Researcher: The target is the heterocyst frequency control protein PatD from Cyanophyceae, possibly just one domain of it: MSIDAFRQSYAALHQQLEQFQAIAVQDDPQWMRTSFARIQQDFQQIVQQFDAIDLPHPIPACQTEISKQLRLLGMDVMYLQAARLSTTADNRRSQLLDRVEMLKGFCETVLSAISAEPT

The starting binder is a nanobody, numbered sequentially along its chain: QVKLQQSGGGLVQPGGSLRLSCAASESISSRNNMGWYRQAPGNQRELVATIMFPGFTIYADSVKGRFTISRDNAKNTVYLQMNNLEPGDTAVYYCNLAAVNPGGDVTQYWGQGTQVTVSS

Where does it sit?

Modeller: It lies across a mostly helical surface. CDR1 meets the target's helix around Glu101 to Thr109, CDR2 reaches Met102, Cys62 and the loop at His57 and Pro58, and CDR3 lies against His14, Glu18 and Leu111. Every structure here, and every gain, loss or tie, is computed rather than measured. Each variant is compared with the reference, the best design up to that point, which begins as the starting nanobody.

Researcher: What happens with N32M, F53R and A98L, one mutation in each CDR?

Modeller: Computed binding goes down. In the reference, binder Phe53 packs against target Met102, while Asn32 and Ala98 only graze the target's Glu108 and Ser112. The variant has no reliable pose, so its contacts are unknown and no single mutation can be blamed.

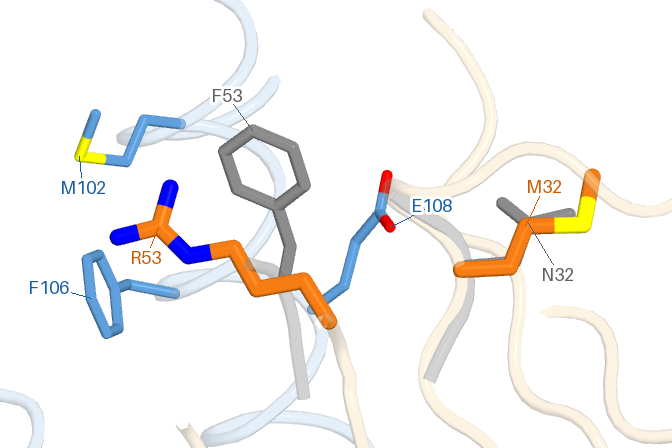
F53R and N32M near target Met102, Phe106 and Glu108, with old side chains gray, new ones orange and target residues blue. Dashes in these pictures mark polar contacts in a single prediction; some don't hold up in repeat predictions, and the text doesn't count them.

Researcher: And V100F, in CDR3?

Modeller: It is a poorer predicted binder. Binder Val100 rests against the target's His14 and Glu108, bridging two helices. With phenylalanine the nanobody cannot be placed confidently, which suggests the ring is too bulky for that space.

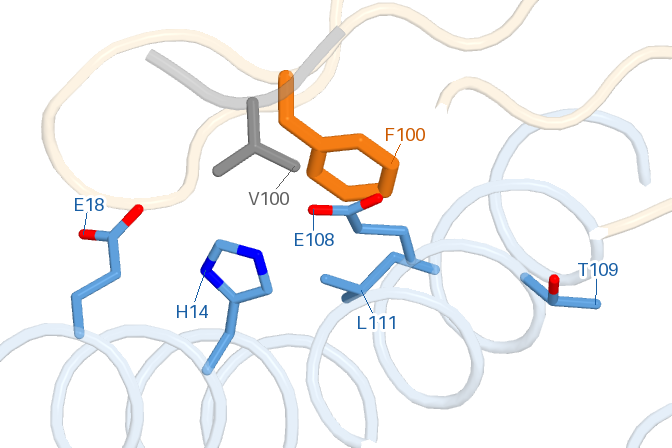
V100F among target His14, Glu18, Glu108 and Leu111.

Researcher: Suppose V100F comes with M34V and N101T?

Modeller: The modelled interface deteriorates, and the pose is uncertain. Binder Met34 has no persistent target contact in the reference, and Asn101 only brushes target Glu18. V100F is unfavorable alone, and these companions do not rescue it.

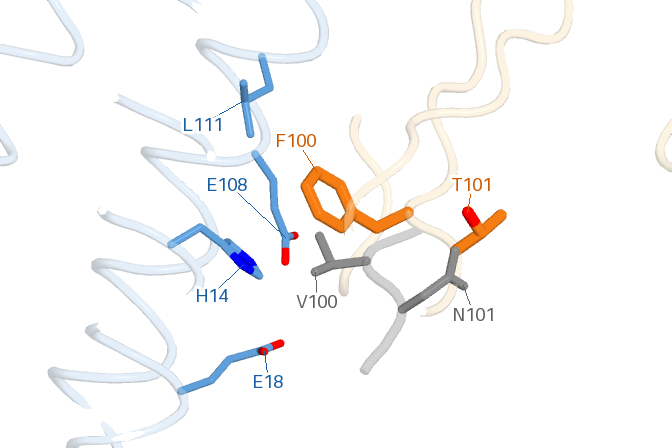
V100F and N101T beside target His14, Glu18 and Glu108.

Researcher: What about Y59W, in CDR2?

Modeller: Computed binding stays about level, so the reference is unchanged. Neither aromatic side chain holds a contact with the target, but the pose shifts. Binder Met52 gains packing on target Ser112 and Ala113, while binder Arg31 and Val100 lose theirs on target Glu101 and His14, respectively. These changes may roughly cancel.

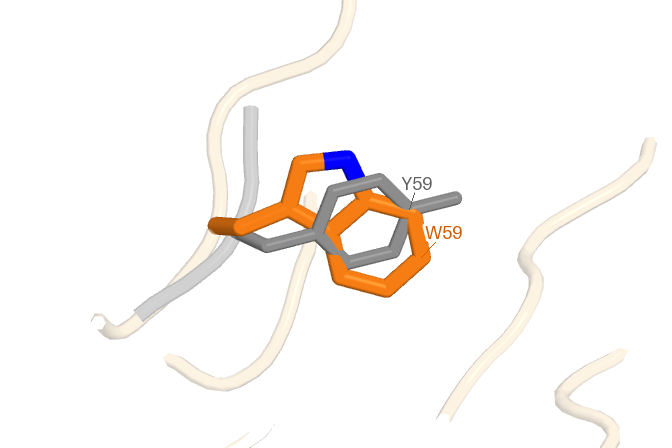
Y59W, with no target residue near enough to be drawn.

Researcher: How does F53G fare on its own?

Modeller: It is expected to hurt. Glycine removes the ring that lies on target Met102 and makes the backbone more flexible. No dependable pose emerges, so I infer that CDR2 benefits from a side chain here that can reach the target.

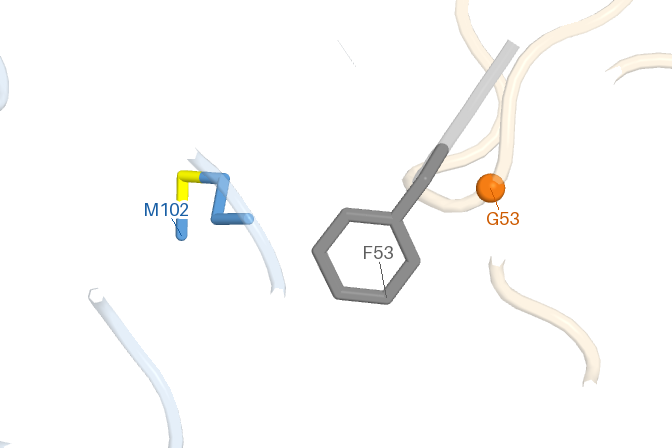
F53G next to target Met102.

Researcher: Take N33S, I58H and G104E together.

Modeller: They make a poorer predicted binder, with no trustworthy pose. In the reference, binder Asn33 hydrogen-bonds to the target's Gly105 backbone and Thr109, and Ile58 packs on target His57 and Pro58. Binder Gly104 skims target Ala11, His14 and Glu18. Serine might fall short of those hydrogen bonds, or the new glutamate might repel Glu18, but the effects cannot be separated.

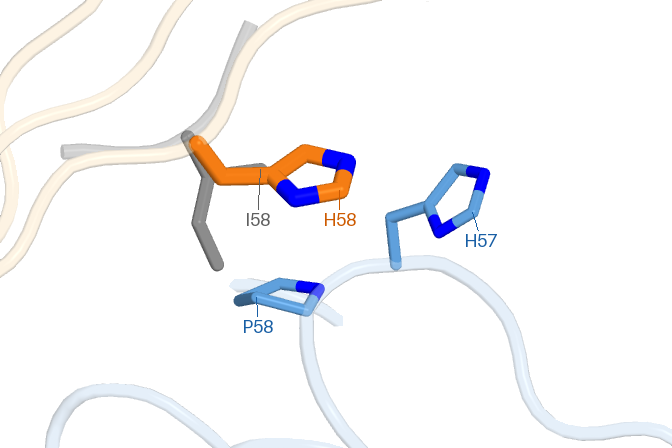
I58H beside target His57 and Pro58.

Researcher: What does G104L do, in CDR3?

Modeller: Computed binding drops. Binder Gly104 lies near the target helix carrying Ala11 and His14, and the leucine variant finds no convincing placement. There may be little room for a side chain, or the loop may need a backbone bend that glycine allows.

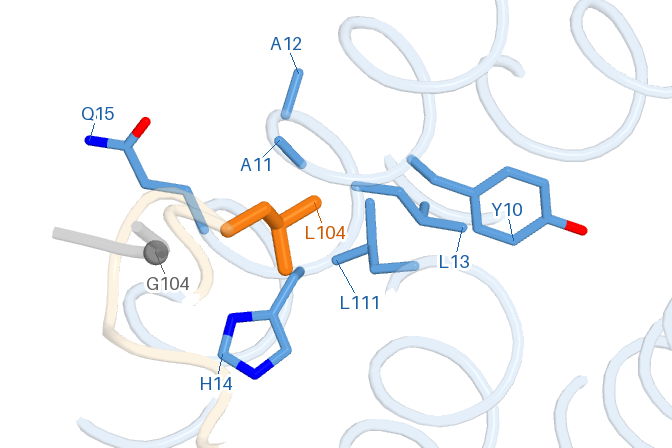
G104L by target Ala11, His14, Gln15 and Leu111.

Researcher: How about R31K with F56M and Q108S?

Modeller: The set is expected to hurt, and it leaves the pose unresolved. Binder Arg31 forms salt bridges with target Glu101 and Glu108, despite the nearby positive Lys104. Lysine keeps the charge but lacks arginine's broad hydrogen-bonding head. Binder Phe56 and Gln108 make only glancing contacts in the reference, yet either mutation could contribute.

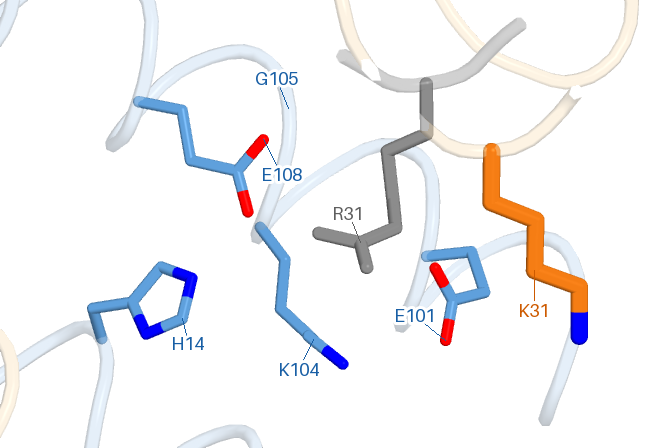
R31K near target Glu101, Lys104 and Glu108.

Researcher: And N33R alone, in CDR1?

Modeller: The modelled interface deteriorates. Besides its hydrogen bonds, binder Asn33 packs against target Glu108 and Thr109. Arginine could in principle pair with that glutamate, but no credible pose results. Its long side chain probably fits badly where a compact amide sits close to the helix.

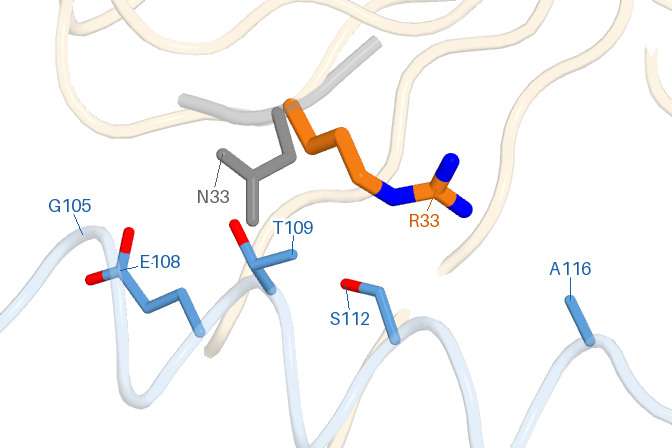
N33R facing target Gly105, Glu108, Thr109 and Ser112.

Researcher: What comes of N33D, P102S and G104L?

Modeller: Computed binding falls, and the placement is doubtful. Aspartate at binder position 33 gives up asparagine's hydrogen-bond donor and puts a negative charge beside target Glu108. Binder Pro102 has only a faint contact with target Glu18 to lose. G104L is unfavorable alone, so it could account for the result.

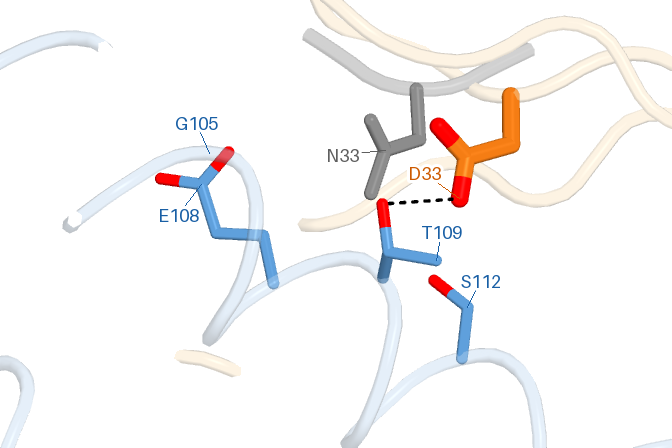
N33D near target Gly105, Glu108 and Thr109.

Researcher: And the combination R31D, M52L and V100I?

Modeller: It is a poorer predicted binder, lacking a settled pose. Binder Met52 packs on target Cys62 and Thr109 in the reference, and both M52L and V100I preserve hydrophobic character. R31D reverses a charge facing the target's Glu101 and Glu108, making repulsion a plausible cause, though an unproven one.

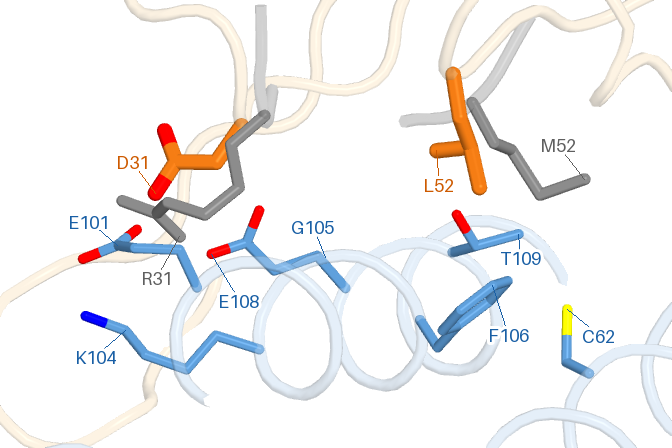
R31D and M52L with target Cys62, Glu101, Glu108 and Thr109.

Researcher: What if N33D is joined by G103L and V106K?

Modeller: The modelled interface worsens, and no pose is well supported. Binder Gly103 makes a backbone hydrogen bond to target Glu18, which leucine might disturb by reshaping the loop. Binder Val106 packs on target Leu111, a greasy partner for a charged lysine. With Asn33 also replaced, any of the three could be responsible.

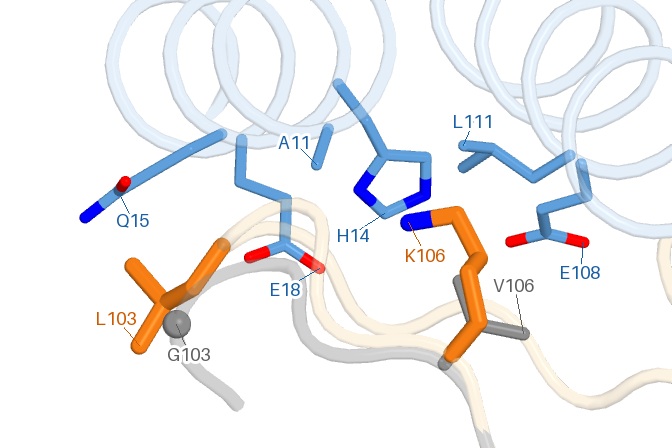
V106K and G103L near target His14, Glu18 and Leu111.

Researcher: How do Y59Q, V100A and P102E turn out?

Modeller: They are expected to hurt, and the nanobody's position becomes unclear. Alanine offers less surface than binder Val100 for packing on target His14 and Glu108, and glutamate at binder position 102 could repel target Glu18. Binder Tyr59 has no stable target contact to lose. These remain possibilities, since the mutations come together.

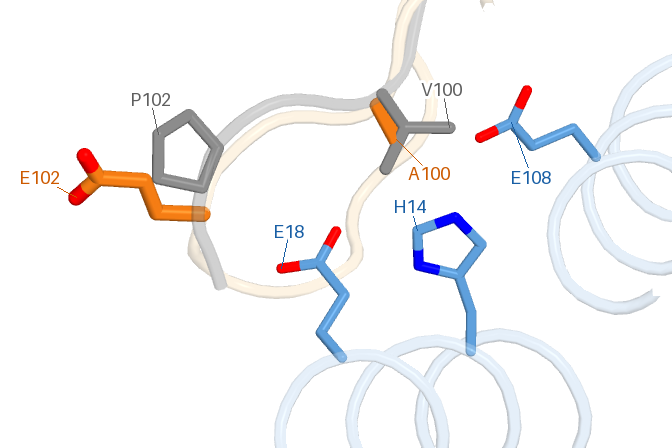
V100A and P102E by target His14, Glu18 and Glu108.

Researcher: What about R31Y, N32R and F53K?

Modeller: Computed binding is essentially unchanged, so none is carried forward. The pose shifts, and binder Tyr31 makes no lasting contact, but the new Arg32 takes over the salt bridges to target Glu101 and Glu108. Binder Lys53 pairs with target Asp98, while binder Met52 leaves target Thr109 for Met102 and Gly105. Apparently neighbors can inherit both the charge pairing and the hydrophobic packing.

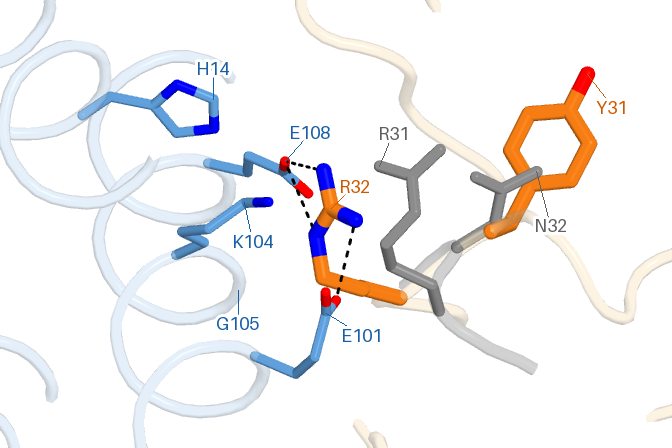
R31Y and N32R beside target Glu101, Lys104 and Glu108.

Researcher: And I58S by itself, in CDR2?

Modeller: The modelled interface improves, and this variant becomes the reference. Binder Ile58 packs on target His57 and Pro58, whereas serine only grazes His57. However, neighboring binder Thr57 gains a backbone hydrogen bond to His57, so the smaller side chain may let CDR2 settle against that loop. Elsewhere, binder Asn33 gains packing on target Ser112, and binder Val100 trades target His14 for Leu111. Binder Arg31 loses its packing on target Glu101 and Lys104.

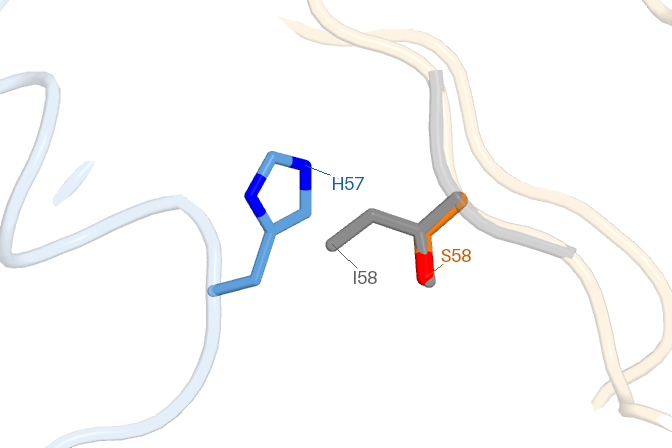
I58S next to target His57.

Researcher: With I58S in place, what do M52L, P102A and D105E do?

Modeller: Computed binding goes up sharply, and all three are kept. Binder Leu52 retains methionine's packing on target Pro58 and Thr109 and adds Ala113. Binder Pro102 has no steady contact in the reference, but Ala102 packs on target Glu18 and makes a backbone hydrogen bond to His14, perhaps because replacing proline frees the backbone. Binder position 105 stays off the target with either acid.

Binder Asn33 also gains hydrogen bonds to target Ser112 and the Glu108 backbone, and binder Val100 returns from target Leu111 to His14. Binder Phe56 and Val106 lose packing on target Phe106 and Ser115, respectively. No mutation can take sole credit, and M52L also appears in the poorer R31D variant, so context matters.

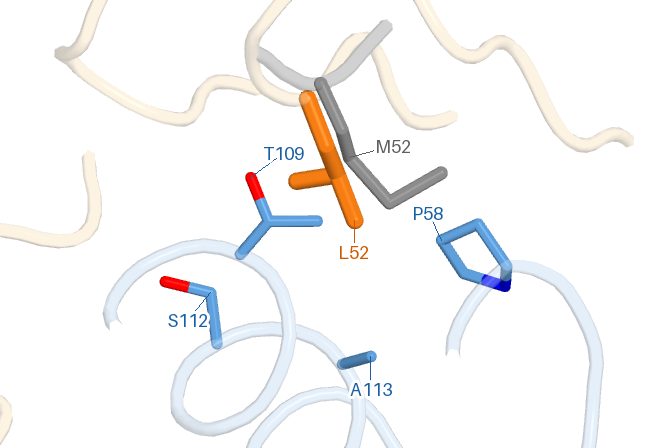
M52L among target Pro58, Thr109, Ser112 and Ala113.

Researcher: Which design is best overall?

Modeller: The one carrying M52L, I58S, P102A and D105E, a far better predicted binder than the start, with a confidently modelled interface: QVKLQQSGGGLVQPGGSLRLSCAASESISSRNNMGWYRQAPGNQRELVATILFPGFTSYADSVKGRFTISRDNAKNTVYLQMNNLEPGDTAVYYCNLAAVNAGGEVTQYWGQGTQVTVSS

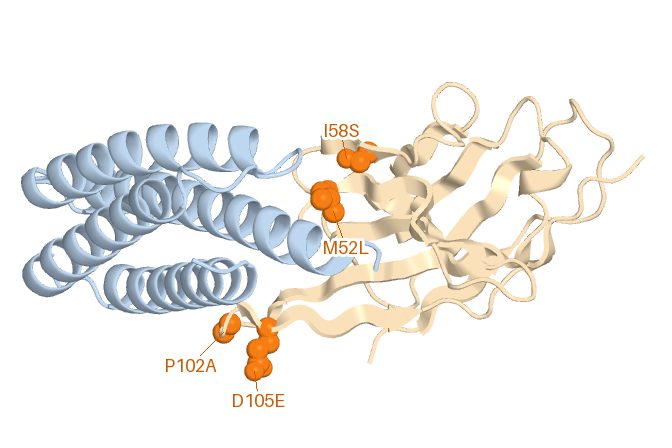
The whole final complex, with the target pale blue, the binder pale orange and side chains that differ from the start as orange spheres.

Researcher: So what does this target want from a binder?

Modeller: In CDR1, the predictions favor an arginine facing the target's Glu101 and Glu108, supplied by binder position 31 or, in a shifted pose, 32. They also favor compact, neutral Asn33, hydrogen-bonding to target Ser112 and the Glu108 backbone.

In CDR2, they favor hydrophobic cover. Leu52 meets the target's Pro58, Thr109 and Ala113, Phe53 its Met102 and Phe106, and Phe56 its Pro58, Ala61 and Cys62. A small serine at binder position 58 goes with a backbone bond from Thr57 to target His57.

In CDR3, they favor modest side chains: Val100 against target His14 and Glu108, Val106 against target Leu111, and the Asn101 and Ala102 backbones bonding to target His14.

The clearest things to avoid, from single mutations, are arginine at binder position 33, glycine at 53, phenylalanine at 100 and leucine at 104. Acidic side chains facing the target's glutamates also look unfavorable in the predictions, though that evidence comes only from combined mutations.